Interviewer: Which surface does this 72-residue minibinder cover on its target, adenosylcobinamide kinase from Clostridia?

The target sequence is: MILVTGGSSQGKREFVRQYLGEQDADGFVWTEGEKASWEEFMDGRFCRDFQLFVRRVMEGSAGPSCRERKGLSTDQILEQLLEELLAGPKNRVLVTDEIGCGIVPAEAFERLYREETGRLCCRIAGEAEEVWRVCCGAGMRIK

The starting binder is: MSEEKIRKLKRFISFLYKNGEYEYAEGFEEVLEALEKGEDVWKNLSFIDEILEIAERDGKKAIKRLKKVLAN

The predicted pose of the binder on its target:
Amino acid sequence: MILVTGGSSQGKREFVRQYLGEQDADGFVWTEGEKASWEEFMDGRFCRDFQLFVRRVMEGSAGPSCRERKGLSTDQILEQLLEELLAGPKNRVLVTDEIGCGIVPAEAFERLYREETGRLCCRIAGEAEEVWRVCCGAGMRIK
Amino acid sequence: MSEEKIRKLKRFISFLYKNGEYEYAEGFEEVLEALEKGEDVWKNLSFIDEILEIAERDGKKAIKRLKKVLAN
């Protein structure tokens, strides 16, 4: 798996398209974290807006197909998210906004969202084969 | 990048700070620092050349173009 990070509007999609996506030019399709179902996201090769997908999961508007099994905490669902994500396509490219920059939110949910998304990204970075940070249309290899 | 392009980029970074575009200014400084350390940096050279050429004539237009290109 390859993790691509960076601030909003830094050219992450163009970096992925030009540097990573050329290998699958005929089949290159974004899986959108803002709209995809749990199943669609876990099966996606090129996934963007992971931070928005995490938010939807924490808000209860997205979740695993076995969500009918009641009693799962948010922490348990996020753990399952990570497990399924890492067990998915080995050639996945996961794109996320860095949401730990700037002013710390006053609202409790926003602080938890920022913390949990950051924790997930750190764990993903530990398992990823490559980690890139995109700044101003330039990709910098971190791992 | 040539020394001339590096100088153009440094001037544009100064203009970005002057115009309150701190995130982009800091981002470009980080890219330059990585290049100076010999780190592995992928860059869209045609995009960077376009922005720097505009910036030498009209810095505010370059900022507008920068935001438009990077938003897509």

Designer: It covers two strands near the target's C-terminus and the turn joining them, W132 to R141, plus a loop and helix running from S9 to Y19. The target's C135, C136, A138 and M140 offer a largely nonpolar patch. All structures and effects on binding here are computed, reflecting a prediction model's judgment of the interface rather than any measurement. Each trial alters the parent sequence, meaning the best design so far.

Interviewer: The first trial is W42H. This binder loop tryptophan touches the target's F15, Q18 and Y19 and shares a backbone hydrogen bond with G139. What happens?

Designer: Predicted affinity decreases, and the binder cannot be placed reliably. Histidine is smaller and more polar, so it probably covers this partly aromatic surface less well.

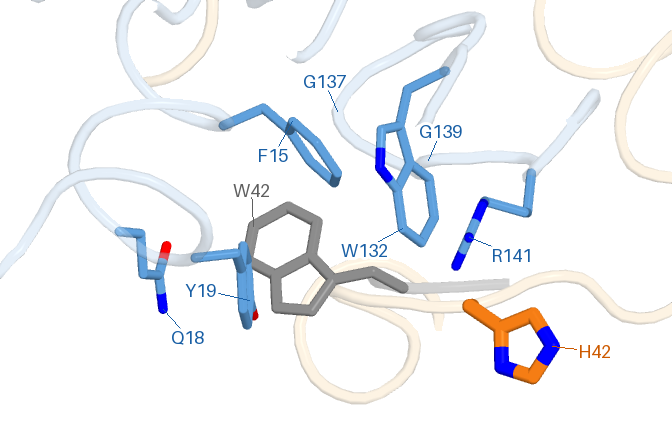
W42H is shown with the old side chain in gray, the new one in orange, and target residues including F15, Q18, Y19 and G139 in blue. Only one of the repeated predictions is pictured each time, with dashes for its possible hydrogen bonds; the text follows the consensus of the predictions, so the two can differ.

Interviewer: What about F28S, in the binder's second helix, where phenylalanine rests against target C136?

Designer: The variant ranks lower. Its position on the target is uncertain, but serine plausibly leaves a gap where the ring provides nonpolar cover for the turn.

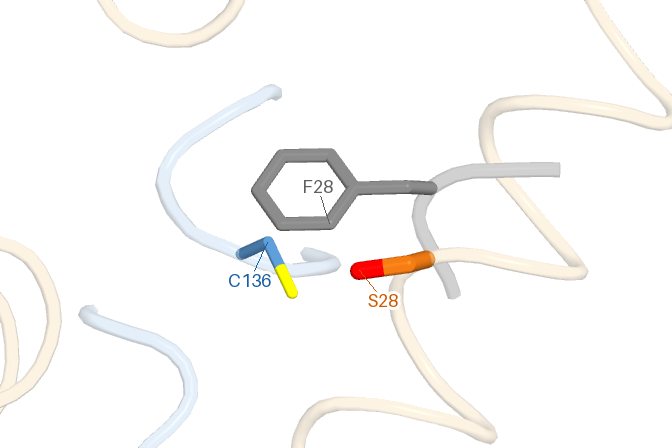
F28S is shown beside target C136.

Interviewer: On the same helix, E30 forms a salt bridge with target R133 and touches M140. How does E30A fare?

Designer: It is expected to enhance affinity greatly, and this becomes the parent sequence. The binder shifts, A30 meets target C135, and binder E23 gains hydrogen bonds to the target's S8, S9 and Q10. Some contacts go, including binder Y24's bond to target S9. A small, uncharged side chain may allow a fit worth more than the salt bridge.

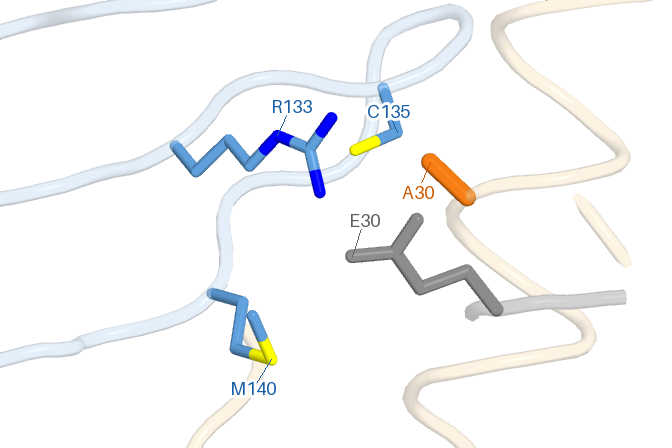
E30A is shown with target R133, C135 and M140.

Interviewer: In this parent, the binder's loop residue N44 lies against target Y19 and hydrogen bonds to it and to the G137 backbone. What does N44V do?

Designer: Predicted affinity falls sharply. Valine has only a backbone hydrogen bond to target Y19, and binder E23 loses its bonds. A short, branched side chain with no polar group probably cannot replace what asparagine offers.

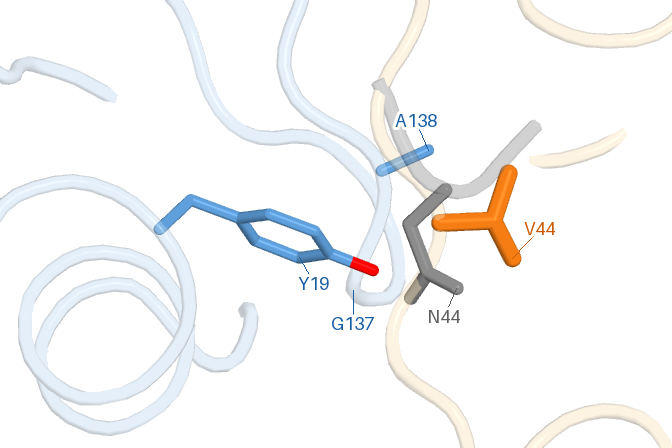
N44V is shown with target Y19, G137 and A138.

Interviewer: Its neighbour K43 touches the target's F15, Y19 and W132 and pairs backbones with G139. What follows from K43H?

Designer: It is predicted to diminish binding substantially. Histidine contacts just target A138, while binder W42 takes over the contacts with F15, Y19 and G139. The loop seems to rearrange, perhaps because a rigid polar ring fits poorly here.

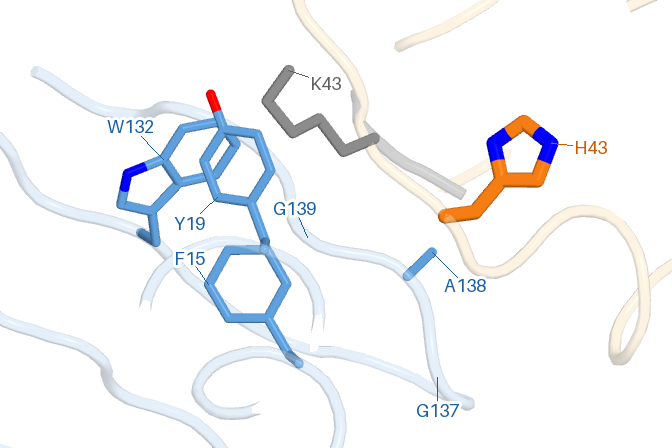
K43H is shown with target residues including F15, Y19, W132 and A138.

Interviewer: Binder V31, in the second helix, only grazes target C135. How does V31W compare?

Designer: It ranks far lower. Tryptophan reaches target A138 and the binder shifts, with its Y24 replacing its E23 against target S9 and Q10. The large ring may be too bulky for the helix to sit as before.

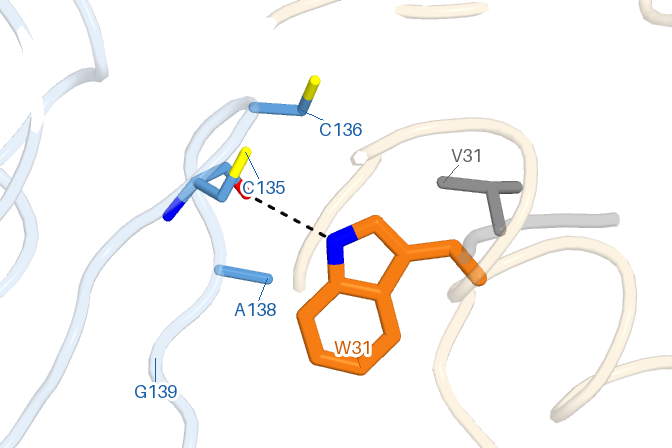
V31W is shown near target C135, C136, A138 and G139, with the old binder laid onto the new pose.

Interviewer: And F47K, in the binder's third helix, where the ring contacts target C136?

Designer: A large drop in affinity is predicted. Lysine finds no lasting partner on the target, and the pose moves. Putting a charge in place of the ring probably removes nonpolar support near the target's turn.

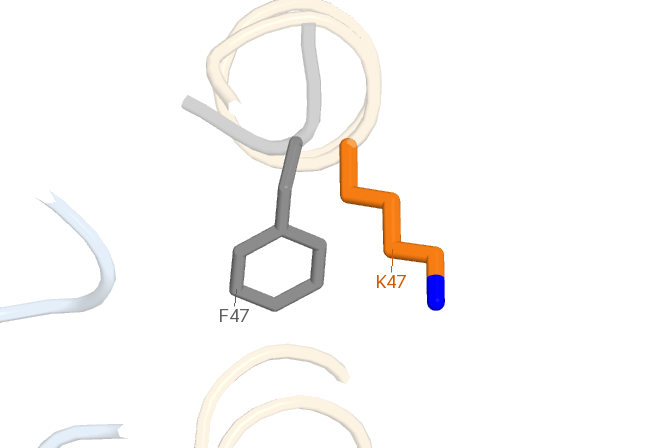
F47K is shown with the old binder laid onto the new pose and no target residue close enough to draw.

Interviewer: N44Y replaces the loop asparagine that bonds to target Y19 and G137. What is the result?

Designer: Predicted affinity is essentially unchanged, so the parent sequence keeps N44. Tyrosine lies against the target's F15, Y19, A138 and G139. That broad contact may repay the lost hydrogen bonds in a way valine cannot.

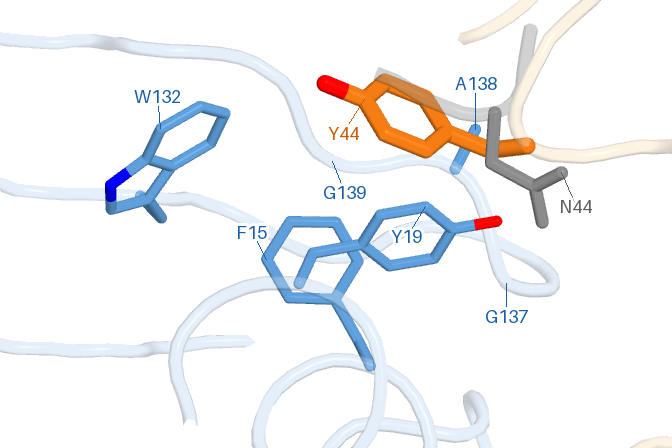
N44Y is shown with target residues including F15, Y19, A138 and G139.

Interviewer: Binder A30 sits against target C135. What happens with A30D?

Designer: It is expected to reduce affinity markedly. Aspartate restores the salt bridge to target R133 and the contact with M140, while binder E23 loses its hydrogen bonds. Both acidic residues trail alanine, suggesting that a carboxylate costs more here than its salt bridge returns.

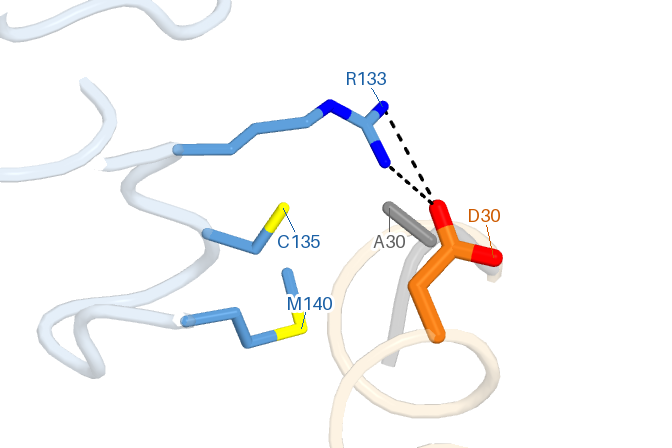
A30D is shown with target R133, C135 and M140.

Interviewer: In the binder's fourth helix, L70 touches target Q10 and C136. What about L70M?

Designer: That ranks lower. Methionine keeps those partners and adds target G137, so the contacts don't explain the decline. Its greater flexibility is one possible cost.

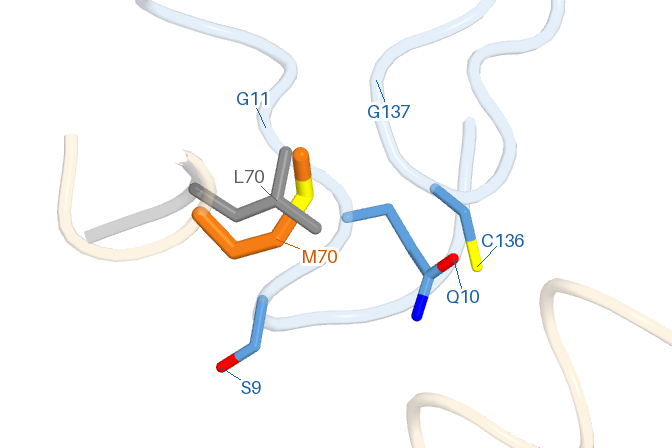
L70M is shown with target residues including Q10, C136 and G137.

Interviewer: Binder W42 now lies along the target's A138, G139 and M140. How does W42M do?

Designer: Predicted affinity decreases steeply. The new side chain retains only target M140, which binder V41 stops touching. A slender chain probably cannot stand in for tryptophan's broad, flat face.

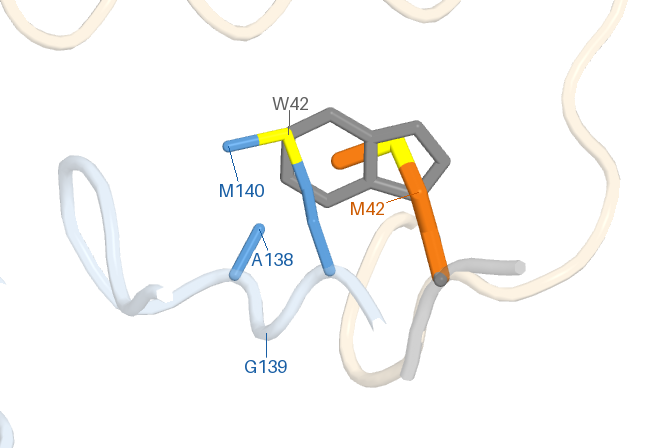
W42M is shown with target A138, G139 and M140.

Interviewer: A34L changes a second-helix alanine that also touches target M140. What is predicted?

Designer: Much weaker predicted binding, with no dependable placement of the binder. There may be too little room between the helix and target M140 for leucine.

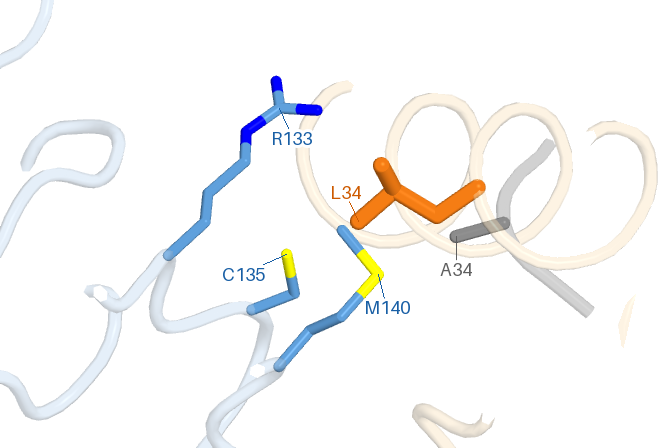
A34L is shown near target R133, C135 and M140, with the variant laid onto the earlier design's pose.

Interviewer: The binder's loop residue D40 has no consistent target contact in this parent. What does D40E do?

Designer: It is predicted to boost binding, and it joins E30A in the parent sequence. Glutamate has no consistent contact either, but binder Y24 gains target C136, and binder V41 trades target M140 for R141. The benefit may come indirectly, through the way the loop sits.

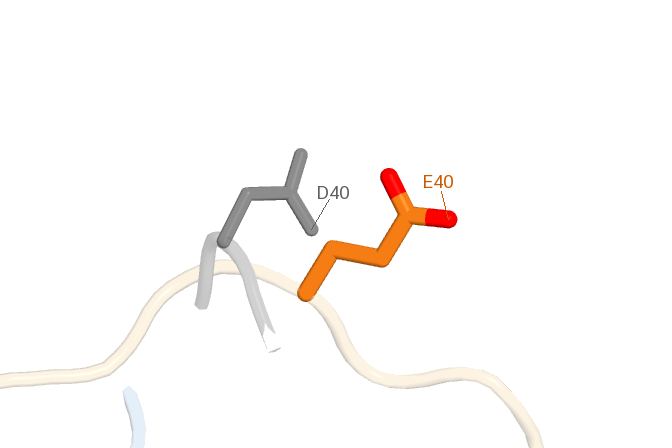
D40E is shown with no target residue close enough to draw.

Interviewer: And R7K, at a position in the binder's first helix that has no regular partner on the target?

Designer: It ranks far lower. Lysine has no partner either, yet contacts change elsewhere, including loss of binder E23's hydrogen bonds. Nothing at the substituted position explains so large an effect.

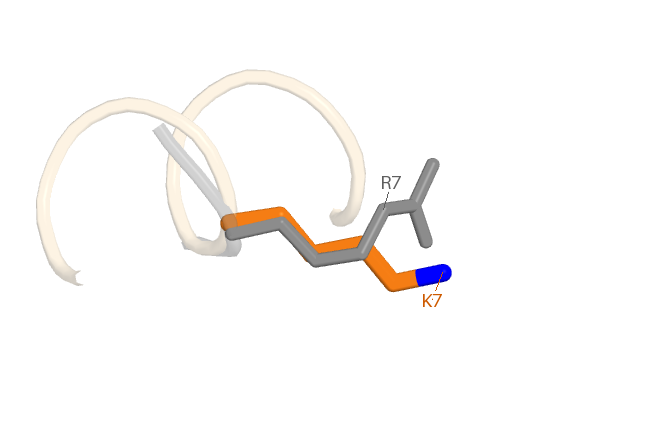
R7K is shown with the old binder laid onto the new pose and no target residue near enough to draw.

Interviewer: W42H comes up on the current parent, where the tryptophan touches target A138, G139 and M140. How does it fare here?

Designer: Predicted affinity decreases again. Histidine contacts target W132 and R141 and hydrogen bonds with the backbones of G139 and R141. However, binder V41 loses its backbone pairing with target R141, and binder A34 leaves M140. The new polar bonds apparently don't compensate for the smaller ring.

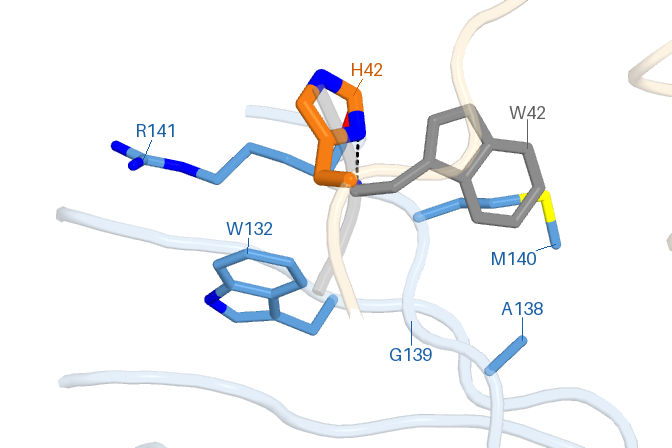
W42H is shown with target W132, A138, G139, M140 and R141.

Interviewer: G27, in the binder's second helix, lightly brushes target Q10, C135 and C136. What comes of G27N?

Designer: It is expected to reduce affinity considerably. Asparagine touches only target Q10, binder Y24 loses C136, and binder E23 loses its bonds to S9 and Q10. Having no side chain may be what lets glycine bring the helix close.

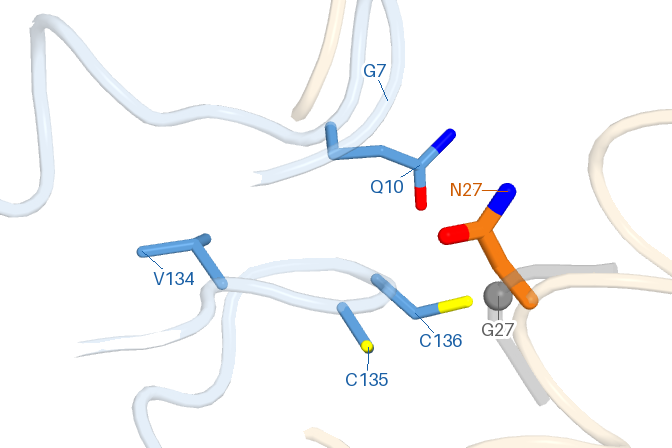
G27N is shown with target residues including Q10, C135 and C136.

Interviewer: Nearby, binder Y24 leans on target C136. What about Y24E?

Designer: The design ranks much lower, and its bound arrangement is unresolved. A charged carboxylate is probably a poor replacement for an aromatic ring against that cysteine.

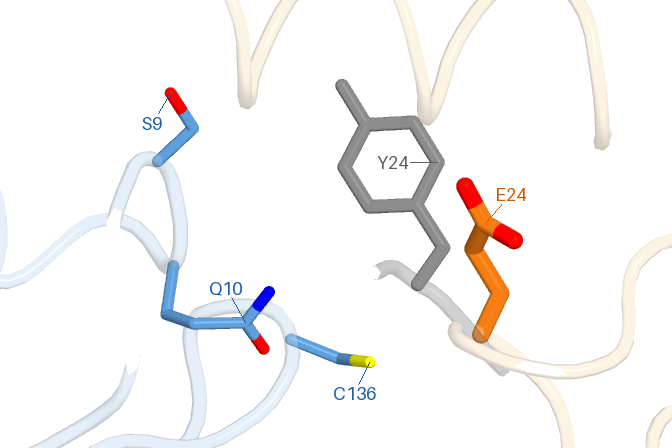
Y24E is shown with target S9, Q10 and C136.

Interviewer: W42Y puts tyrosine in place of the loop tryptophan lying along target A138, G139 and M140. What happens?

Designer: It is predicted to diminish binding greatly, and no trustworthy pose emerges. With histidine and methionine also falling short, the position seems to favor tryptophan's particular size and shape.

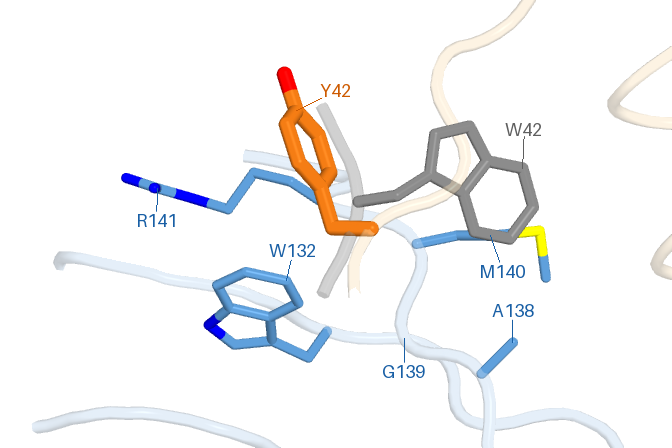
W42Y is shown with target W132, A138, G139, M140 and R141.

Interviewer: K43I replaces the loop lysine that contacts target F15, Y19 and W132 and pairs with the G139 backbone. How does it compare?

Designer: Predicted affinity increases, and the substitution is carried forward. Isoleucine only skims target A138, but the binder shifts. Its F12 reaches target C136, and its Y24 touches Q10 and bonds to the S9 backbone, while its E23 bonds disappear. Unlike histidine, a branched nonpolar residue may favor a loop shape that seats the rest of the binder well.

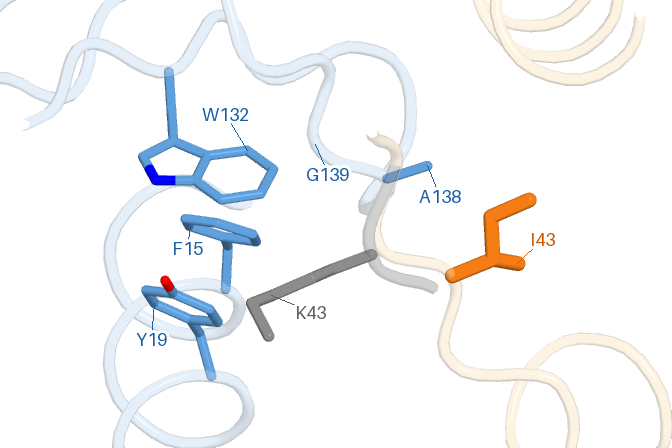
K43I is shown with target F15, Y19, W132, A138 and G139.

Interviewer: Which design is best overall?

Designer: The one carrying E30A, D40E and K43I, which ranks far higher than the start and has a confidently predicted interface.

Its sequence is: MSEEKIRKLKRFISFLYKNGEYEYAEGFEAVLEALEKGEEVWINLSFIDEILEIAERDGKKAIKRLKKVLAN

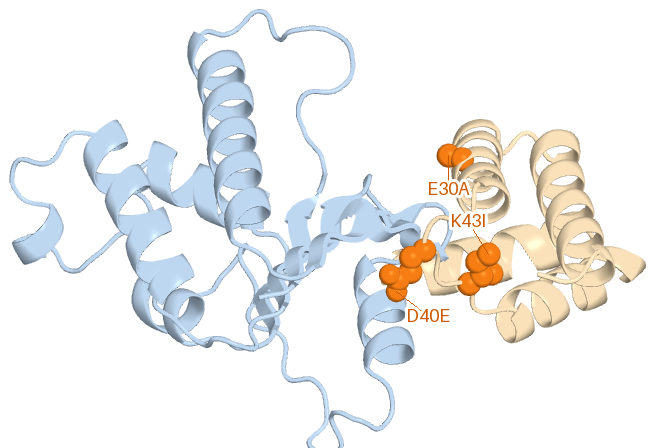
The whole final complex is shown with the target in pale blue, the binder in pale orange, and the side chains changed by E30A, D40E and K43I as orange spheres.

Interviewer: What does this target want from a binder?

Designer: The predictions favor nonpolar cover for the target's C136, A138 and M140. In the final model, the binder's aromatic F12, Y24 and F28 gather around target C136 together with binder L70, while its compact A30, V31 and A34 meet target M140.

In the binder's loop, they favor tryptophan at 42, which lies against target F15, Q18, Y19 and W132 and pairs backbones with G139. Glutamate is preferred at 40, where it ends up forming a salt bridge and a backbone bond with target R141, and isoleucine at 43 seems to help indirectly. At the binder's C-terminus, L70 and N72 hydrogen bond along the target backbone from Q10 to E14.

The predictions disfavor acidic residues at binder position 30, the bulkier replacements tried at 27, 31 and 34, and polar replacements for the rings at 24, 28 and 47. Even the mild R7K and L70M rank lower. Individual polar contacts are an unreliable guide, since the best design does without both the original salt bridge to target R133 and the hydrogen bonds from binder E23. What it keeps is small side chains where the helix lies close, with aromatic ones around them.